A histidine on a loop, flanked in sequence by a phenylalanine and a lysine, marks the site studied here on an FCP1 homology domain-containing protein from unclassified Elusimicrobiota. The binder is a nanobody. All structures and binding changes described here are a model's predictions rather than experimental observations.

Target sequence: MNIAIDIDDTVTAMPEFFKALTETFAKKGHQVHIVTSRAEVGENRKKTIEELSGLGVVFHKLYFLPTQSIAEETCPHQELDWYNKYLHQKVAYCLQNDISVYFDDDPKVIELFKKFAPKIKILQPVK

Starting nanobody: EVQLVESGGGVVQPGGSLRLSCVASRISIKYDSMAWYRQTPGNQRDWLATITNTDITNYADSVKGRFTVSRDNAKNTVYLQMNSLRPEDTALYYCRDETNSYWGQGTLVTVSS

A model of the two together, with the target as the first chain:
Amino acid sequence: MNIAIDIDDTVTAMPEFFKALTETFAKKGHQVHIVTSRAEVGENRKKTIEELSGLGVVFHKLYFLPTQSIAEETCPHQELDWYNKYLHQKVAYCLQNDISVYFDDDPKVIELFKKFAPKIKILQPVK
Amino acid sequence: EVQLVESGGGVVQPGGSLRLSCVASRISIKYDSMAWYRQTPGNQRDWLATITNTDITNYADSVKGRFTVSRDNAKNTVYLQMNSLRPEDTALYYCRDETNSYWGQGTLVTVSS
């Protein structure tokens, strides 16, 4: 089973939960992907890896969304506005990598998954 | 540029052992998930073993119990200990940094009598 997890307001909202979840999944031979809309500039990839590791999160792959210009060129749903084309890259990544369960706090992302990847289970940390 | 360099391949008799090394340069692998793959001619690369950023290990059924993945972060190196080698283990062996998506260039292992 492959799972994907957003960082900001998902892992960072419940770090001890995602530490335990990702440890358990990795021990069972499942893959953990981190999918983030953080900008991949400067040392942000290195700092993100260090941050996740400092929280004790186990992960196999770390994916930063491509740039807006790439999103506009590659999005299969050209009717979407600028920002939804960018966020749809989370949907595209999860479909390409056979993600079964995705964790994200952002309601806009959840709406895109409901529409374009309805077989992927979405879990939202809410208060 | 980031490089992963495999070594330790060679010719060995069936039942023999080899230890492969993968040395990373211009990137620290301390917090990375690292993996070993192999490829025979005409086939896709087959996953063999993974060691996570927290040293959790997993193995493909074909090598479980014979191969052991490990790392030495002080040497920026990942190892694959291969025991009880069989002719069907003959392949080009690659390491991969799964977290950052870097491939090594491969080291050849030949198991023949």
């Amino acid at each position: 089973m492959n799972i994907a997890i957003d960082i900001d307001d998902t892992v960072t909202a419940m770090p001890e939960f995602f530490k335990a979840l990702t440890e358990t999944f990795a021990k069972k031979g499942h893959q953990v992907h981190i999918v983030t809309s953080r900008a991949e500039v400067g040392e942000n990839r290195k700092k993100t890896i260090e941050e996740l590791s400092g929280l004790g999160v186990v992960f196999h792959k770390l994916y930063f969304l491509p740039t807006q210009s790439i999103a506009e060129e590659t999005c299969p749903h050209q009717e979407l506005d600028w920002y939804n084309k960018y966020l749809h890259q989370k949907v595209a990544y999860c479909l390409q990598n056979d993600i079964s369960v995705y964790f994200d706090d952002d309601p806009k992302v959840i709406e895109l998954f409901k529409k374009f990847a309805p077989k992927i289970k979405i879990l939202q940390p809410v208060k | 540029e980031v490089q992963l360099v495999e070594s330790g391949g060679g010719v060995v008799q069936p039942g023999g052992s080899l230890r492969l090394s993968c040395v990373a340069s211009r990137i620290s692998i301390k917090y990375d998930s690292m993996a070993w793959y192999r490829q025979t001619p005409g086939n896709q690369r087959d996953w063999l073993a993974t060691i996570t950023n927290t040293d959790i290990t997993n193995y493909a059924d074909s090598v479980k119990g014979r191969f052991t993945v490990s790392r030495d972060n002080a040497k920026n190196t990942v190892y694959l200990q291969m025991n009880s080698l069989r002719p069907e283990d003959t392949a080009l062996y690659y390491c991969r940094d799964e977290t950052n998506s870097y491939w090594g260039q491969g080291t050849l292992v030949t198991v023949s009598s």

Numbering is sequential along each chain, without an antibody scheme. In the starting model, the nanobody's CDR2 lies against target residues A26, K27 and V57 to H60, while CDR1 and CDR3 meet H60 and the helix bearing I49. Substitutions are always in the binder, and each variant is made from and compared with the best design so far, the incumbent.

The first variant combines Y to L at position 31 in CDR1 with T to F at 99 and N to Q at 100 in CDR3. The tyrosine rests on target I49, E50 and S53, the threonine touches I49 and F59 and hydrogen-bonds to the H60 backbone, and the asparagine bonds to R45. Computed binding goes up, and this becomes the incumbent. The leucine contacts only E50 and the glutamine makes little contact, but the phenylalanine lies against I49, F59 and L62, its backbone bonded to R45. Covering that hydrophobic patch may outweigh the lost hydrogen bonds, although no substitution is isolated.

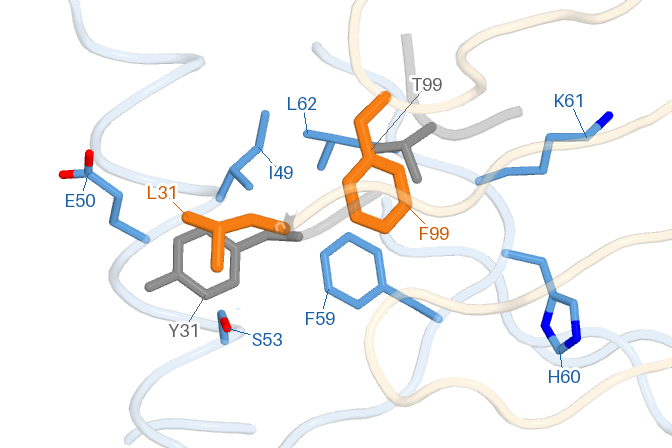
T to F at 99 and Y to L at 31 near target I49, E50, F59 and L62, with old side chains gray, new ones orange and target residues blue. Here and below, any dashes link polar atoms that lie close in one sampled model; the discussion ignores those that don't recur across predictions.

Next comes N to Y at position 58 in CDR2, where the asparagine hydrogen-bonds to target H60 and the A26 backbone. Predicted binding is greatly reduced. No reliable pose emerges; a bulky ring presumably cannot reproduce the small amide's bonds.

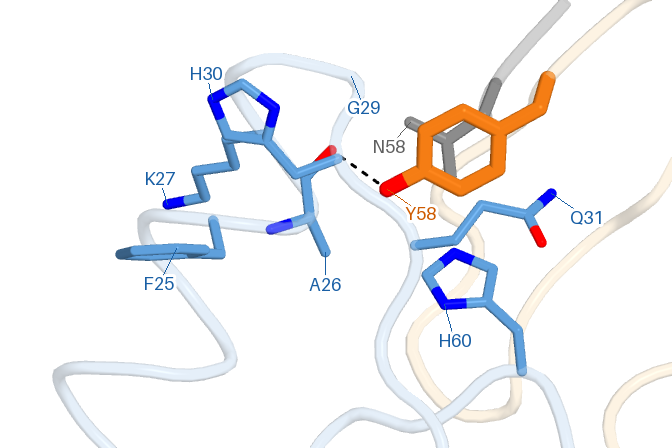
N to Y at 58 near target A26, G29 and H60.

Another variant carries L to I at position 31, S to G at 33 and I to V at 56. The leucine touches target E50, the serine meets H60 and bonds to the F59 backbone, and the isoleucine covers A26, K27 and V58. It is expected to be a much weaker binder. Position 31 gains I49, but the glycine has no lasting contact and the valine misses V58, so shortening either side chain may contribute.

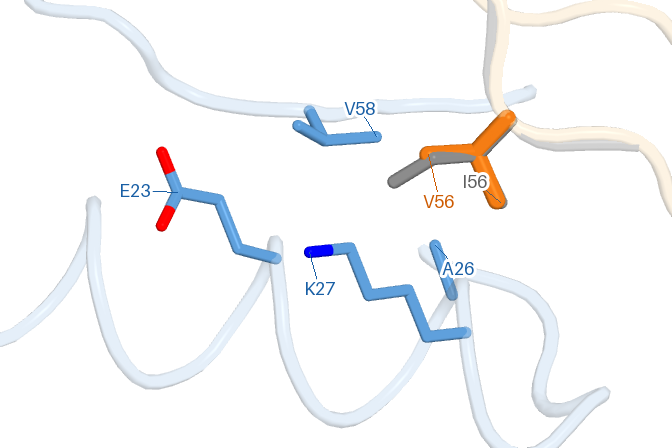
I to V at 56 near target A26, K27 and V58.

L to V at position 31, N to Y at 58 and F to W at 99 together alter the contacts with target E50, with A26 and H60, and with the hydrophobic patch. Computed binding goes down sharply. The model cannot place this variant with confidence, and the tyrosine, unfavorable alone, could suffice to explain that.

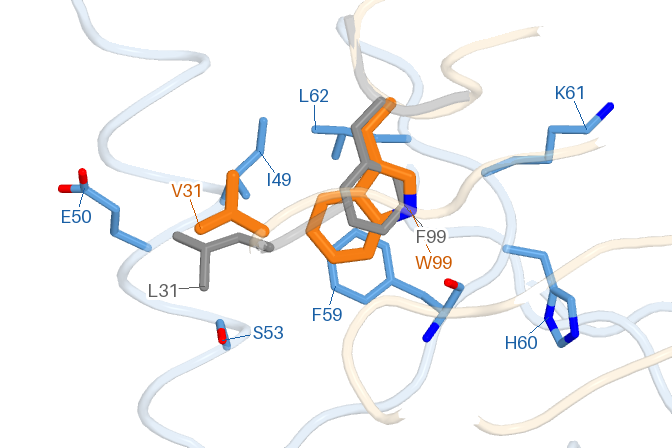
F to W at 99 and L to V at 31, overlaid on the earlier design's pose near target I49, E50 and F59.

L to H at position 31 and F to Y at 99 are joined by T to R at 52, whose threonine sits against target V58 and H60. The combination is expected to hurt badly. Its pose is uncertain, so crowding by the long arginine is only a conjecture.

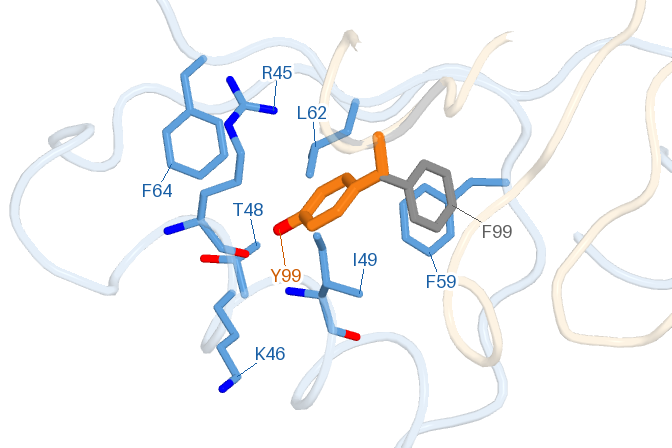
F to Y at 99, overlaid on the earlier design's pose near target I49, F59 and L62.

The next set is L to Q at position 31, F to W at 99 and Q to Y at 100, replacing residues that touch target E50, cover the patch and graze R45 and I49, respectively. Predicted binding is much reduced. The new glutamine only brushes S53, the tyrosine meets I49, and the tryptophan bonds to the F59 backbone but loses L62. Binder N53 also loses its hold on F59, suggesting that the larger rings disturb the neighboring fit.

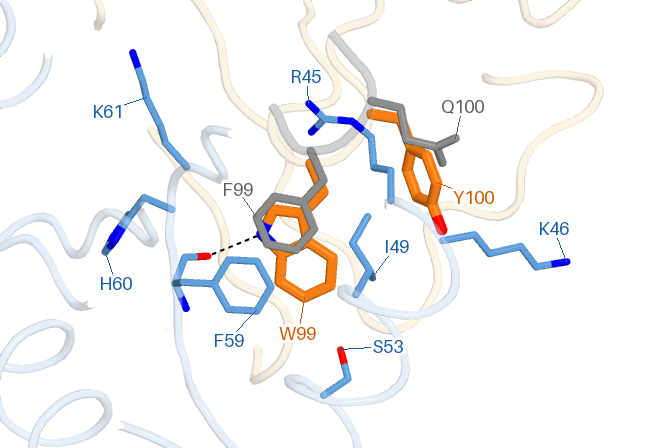
F to W at 99 and Q to Y at 100 near target R45, I49 and F59.

T to D at position 50 replaces a threonine resting on target H60. Computed binding goes down steeply. The aspartate bonds to target Q31 instead, which probably fails to repay the lost packing and the cost of partly burying a charge.

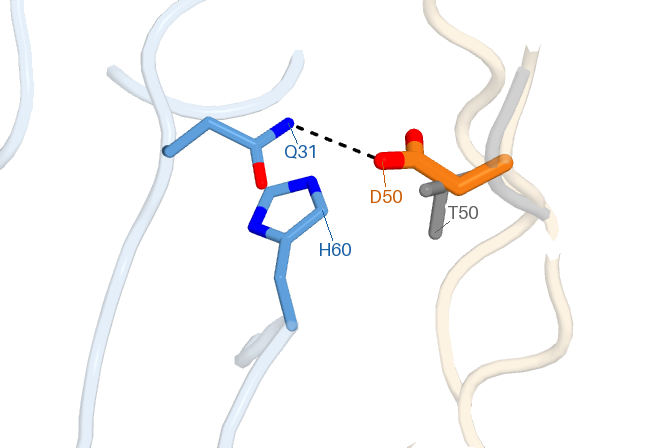
T to D at 50 near target Q31 and H60.

I to F at position 56 puts a ring where the isoleucine touches target A26, K27 and V58. This is expected to hurt considerably. The ring keeps those partners, but binder N58 shifts its backbone hydrogen bond from A26 to G29, so the added bulk may displace its neighbor.

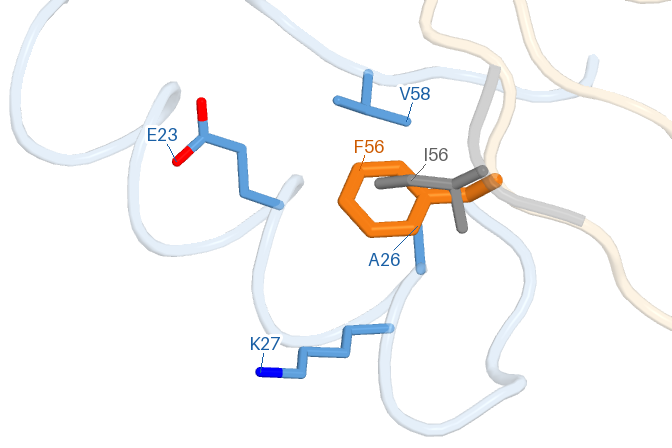
I to F at 56 near target A26, K27 and V58.

With T to N at position 52, an amide replaces the threonine lying on target V58 and H60. Predicted binding is strongly reduced. The asparagine keeps only H60, while binder I56 loses V58 and binder N58 loses its bond to A26. The threonine's branched shape and methyl group likely suit the valine and help seat CDR2.

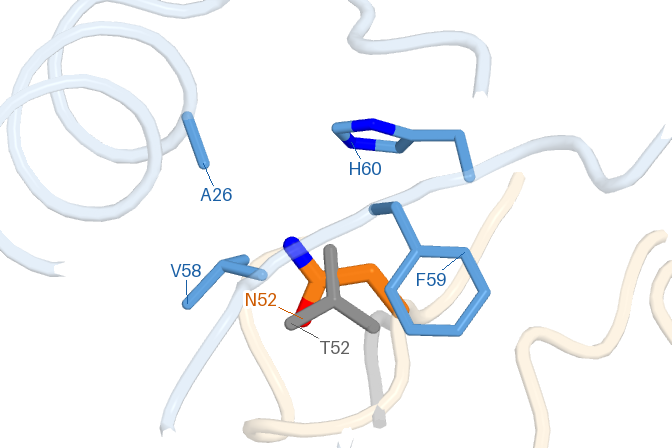
T to N at 52 near target A26, V58 and H60.

L to G at position 31, S to I at 33 and F to Y at 99 change residues facing target E50, the F59 and H60 segment, and the patch. A far weaker binder is expected. Without a dependable pose, the cause cannot be assigned.

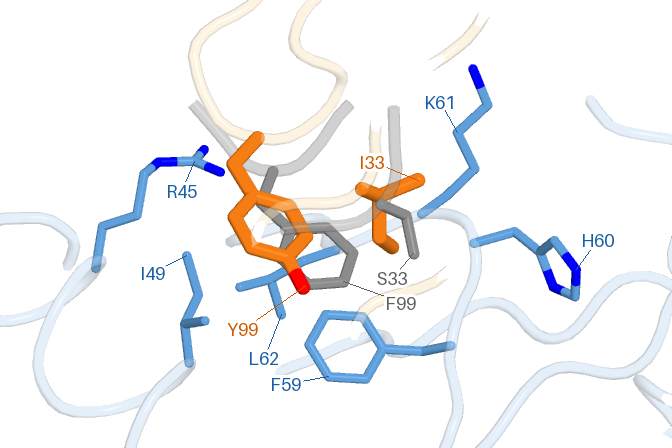
F to Y at 99 and S to I at 33 near target I49, F59 and H60.

T to L at position 54 replaces a CDR2 threonine that touches target V58 alone. Predicted binding is improved, and the variant takes over as incumbent. The leucine spans G56 and V58, plausibly burying more nonpolar surface. Binder L31 now reaches target S53, binder N53 regains a starting hydrogen bond to that serine, and binder S33 switches its backbone partner from F59 to H60.

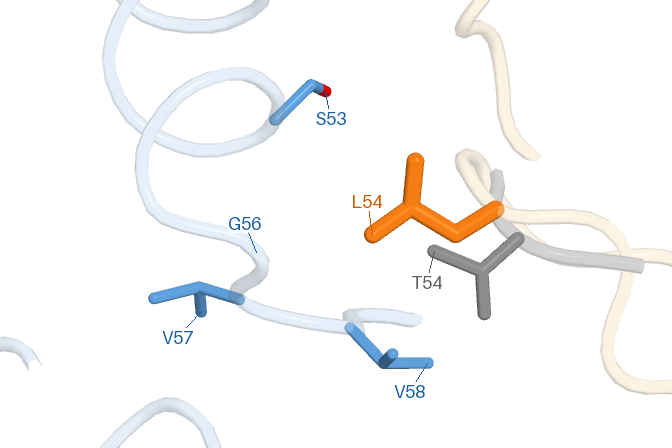
T to L at 54 near target S53, G56 and V58.

On this background, I to Y at position 56 accompanies E to D at 98 and F to I at 99. The old residues touch, in turn, target E23, A26, K27 and V58; K61; and the patch along with H60 and K61. Computed binding goes down markedly. The tyrosine keeps its partners, the aspartate forms a salt bridge with K61, and the new isoleucine loses H60. These contacts explain little, though an aromatic at 56 was also unfavorable alone.

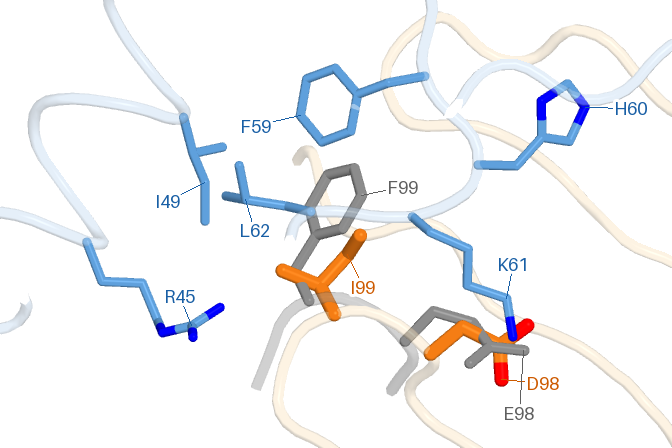
F to I at 99 and E to D at 98 near target F59, H60 and K61.

N to Y at position 58 is tried on the new incumbent, where the asparagine still links target A26 and H60. Predicted binding is again greatly reduced. The tyrosine rests on G29 and bonds to its backbone, apparently a poor exchange for the original links.

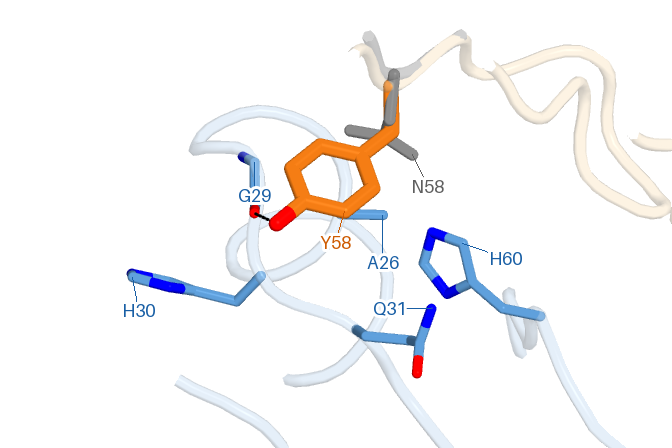
N to Y at 58 near target A26, G29 and H60.

L to Y at position 31, N to K at 53 and F to L at 99 follow. The leucine touches target E50 and S53, the asparagine bonds to S53 and the V57 and F59 backbone, and the phenylalanine covers the patch. These changes are expected to hurt severely. No trustworthy pose results; losing the asparagine's network is one possible cause.

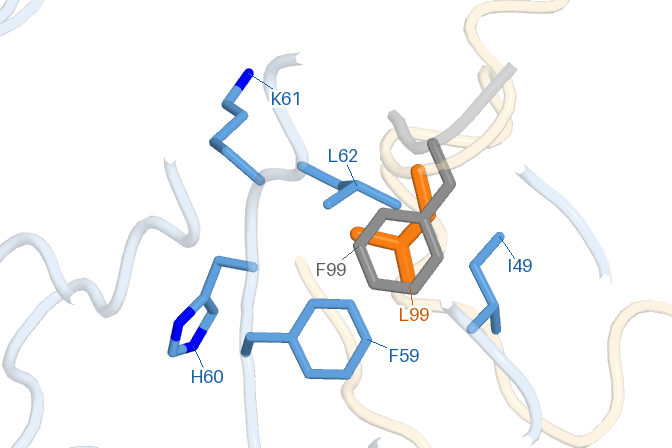
F to L at 99 near target I49, F59 and L62.

S to P at position 33, N to R at 53 and I to P at 56 replace the serine bonded to the target H60 backbone, that same asparagine, and the isoleucine on A26 and V58. Computed binding goes far down. The placement is unresolved, but prolines lack a backbone hydrogen-bond donor and could distort the loops.

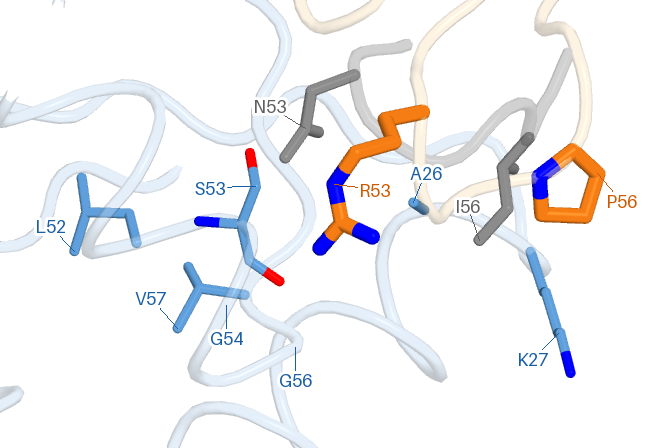
N to R at 53 and I to P at 56, overlaid on the earlier design's pose near target A26, K27, S53 and V57.

L to K at position 31 brings a positive charge to where the leucine touches target E50 and S53. Predicted binding is reduced. The lysine forms no salt bridge with E50 and merely skims I49 and S53, so packing seems to be lost without compensation.

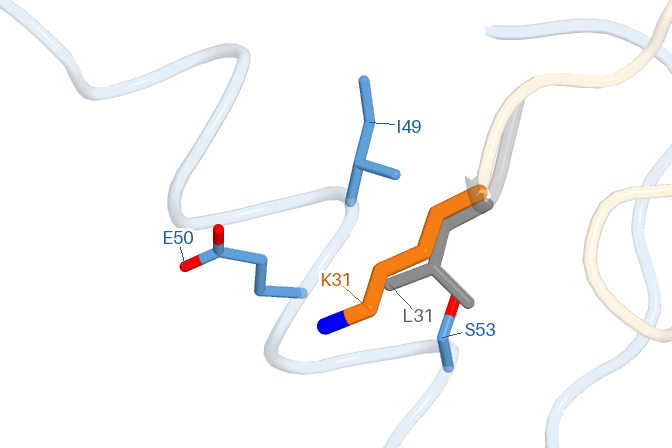
L to K at 31 near target I49, E50 and S53.

In CDR3, E to M at position 98, F to T at 99 and S to D at 101 replace a glutamate on target K61, the phenylalanine on the patch and a serine with no stable contact. The variant is expected to be a much weaker binder. The methionine moves to H60, the aspartate stays unengaged, and binder T50 and N58 lose H60. The threonine recovers its bonds to the H60 backbone but leaves the patch uncovered, a likely contributor.

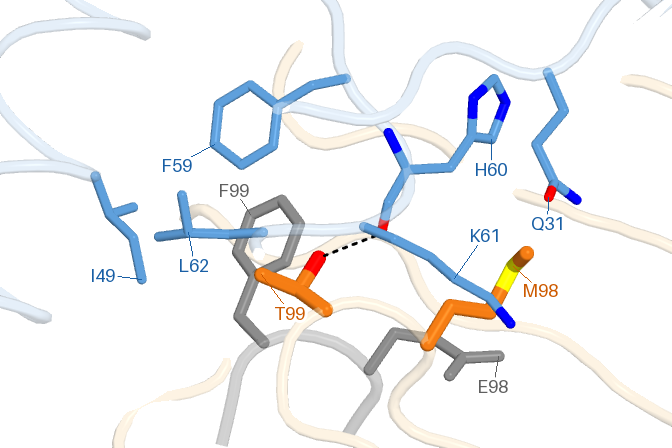
F to T at 99 and E to M at 98 near target I49, F59, H60 and K61.

N to T at position 53 shortens the residue bonded to target S53 and the V57 and F59 backbone. Computed binding goes down substantially. The threonine hardly reaches S53, which binder L31 also loses. The amide's reach, and its ability to both donate and accept hydrogen bonds, appear important here.

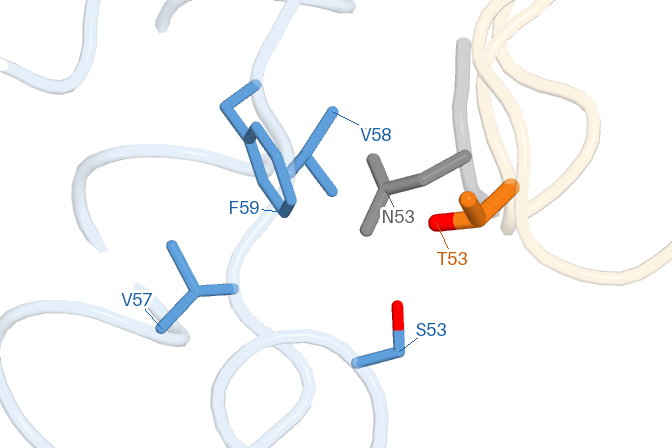
N to T at 53 near target S53, V57 and F59.

The best design overall carries Y to L at position 31, T to L at 54, T to F at 99 and N to Q at 100. Its interface is modelled with confidence, and predicted binding is greatly improved over the start.

Final nanobody: EVQLVESGGGVVQPGGSLRLSCVASRISIKLDSMAWYRQTPGNQRDWLATITNLDITNYADSVKGRFTVSRDNAKNTVYLQMNSLRPEDTALYYCRDEFQSYWGQGTLVTVSS

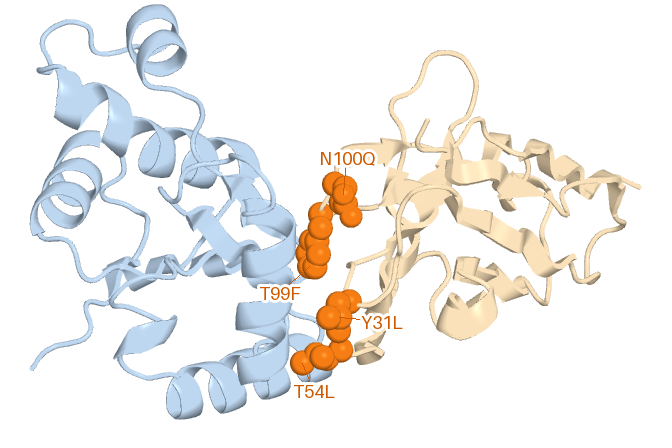
The final complex, with the target pale blue, the binder pale orange and side chains that differ from the start as orange spheres.

For this target, the predictions favor small, neutral polar residues along the V57 to H60 loop, with hydrophobic packing on either side. Single substitutions support binder N53 for backbone hydrogen bonds, N58 for linking target A26 and H60, and T50 and T52 for packing around H60. They also favor leucine at binder position 54, isoleucine over phenylalanine at 56, and leucine over lysine at 31. Phenylalanine at 99, against target I49, F59 and L62, and serine at 33 are supported only by combined changes. The predictions argue against aromatic rings at 56 and 58, a shorter residue at 53, and new charges at 31 or 50.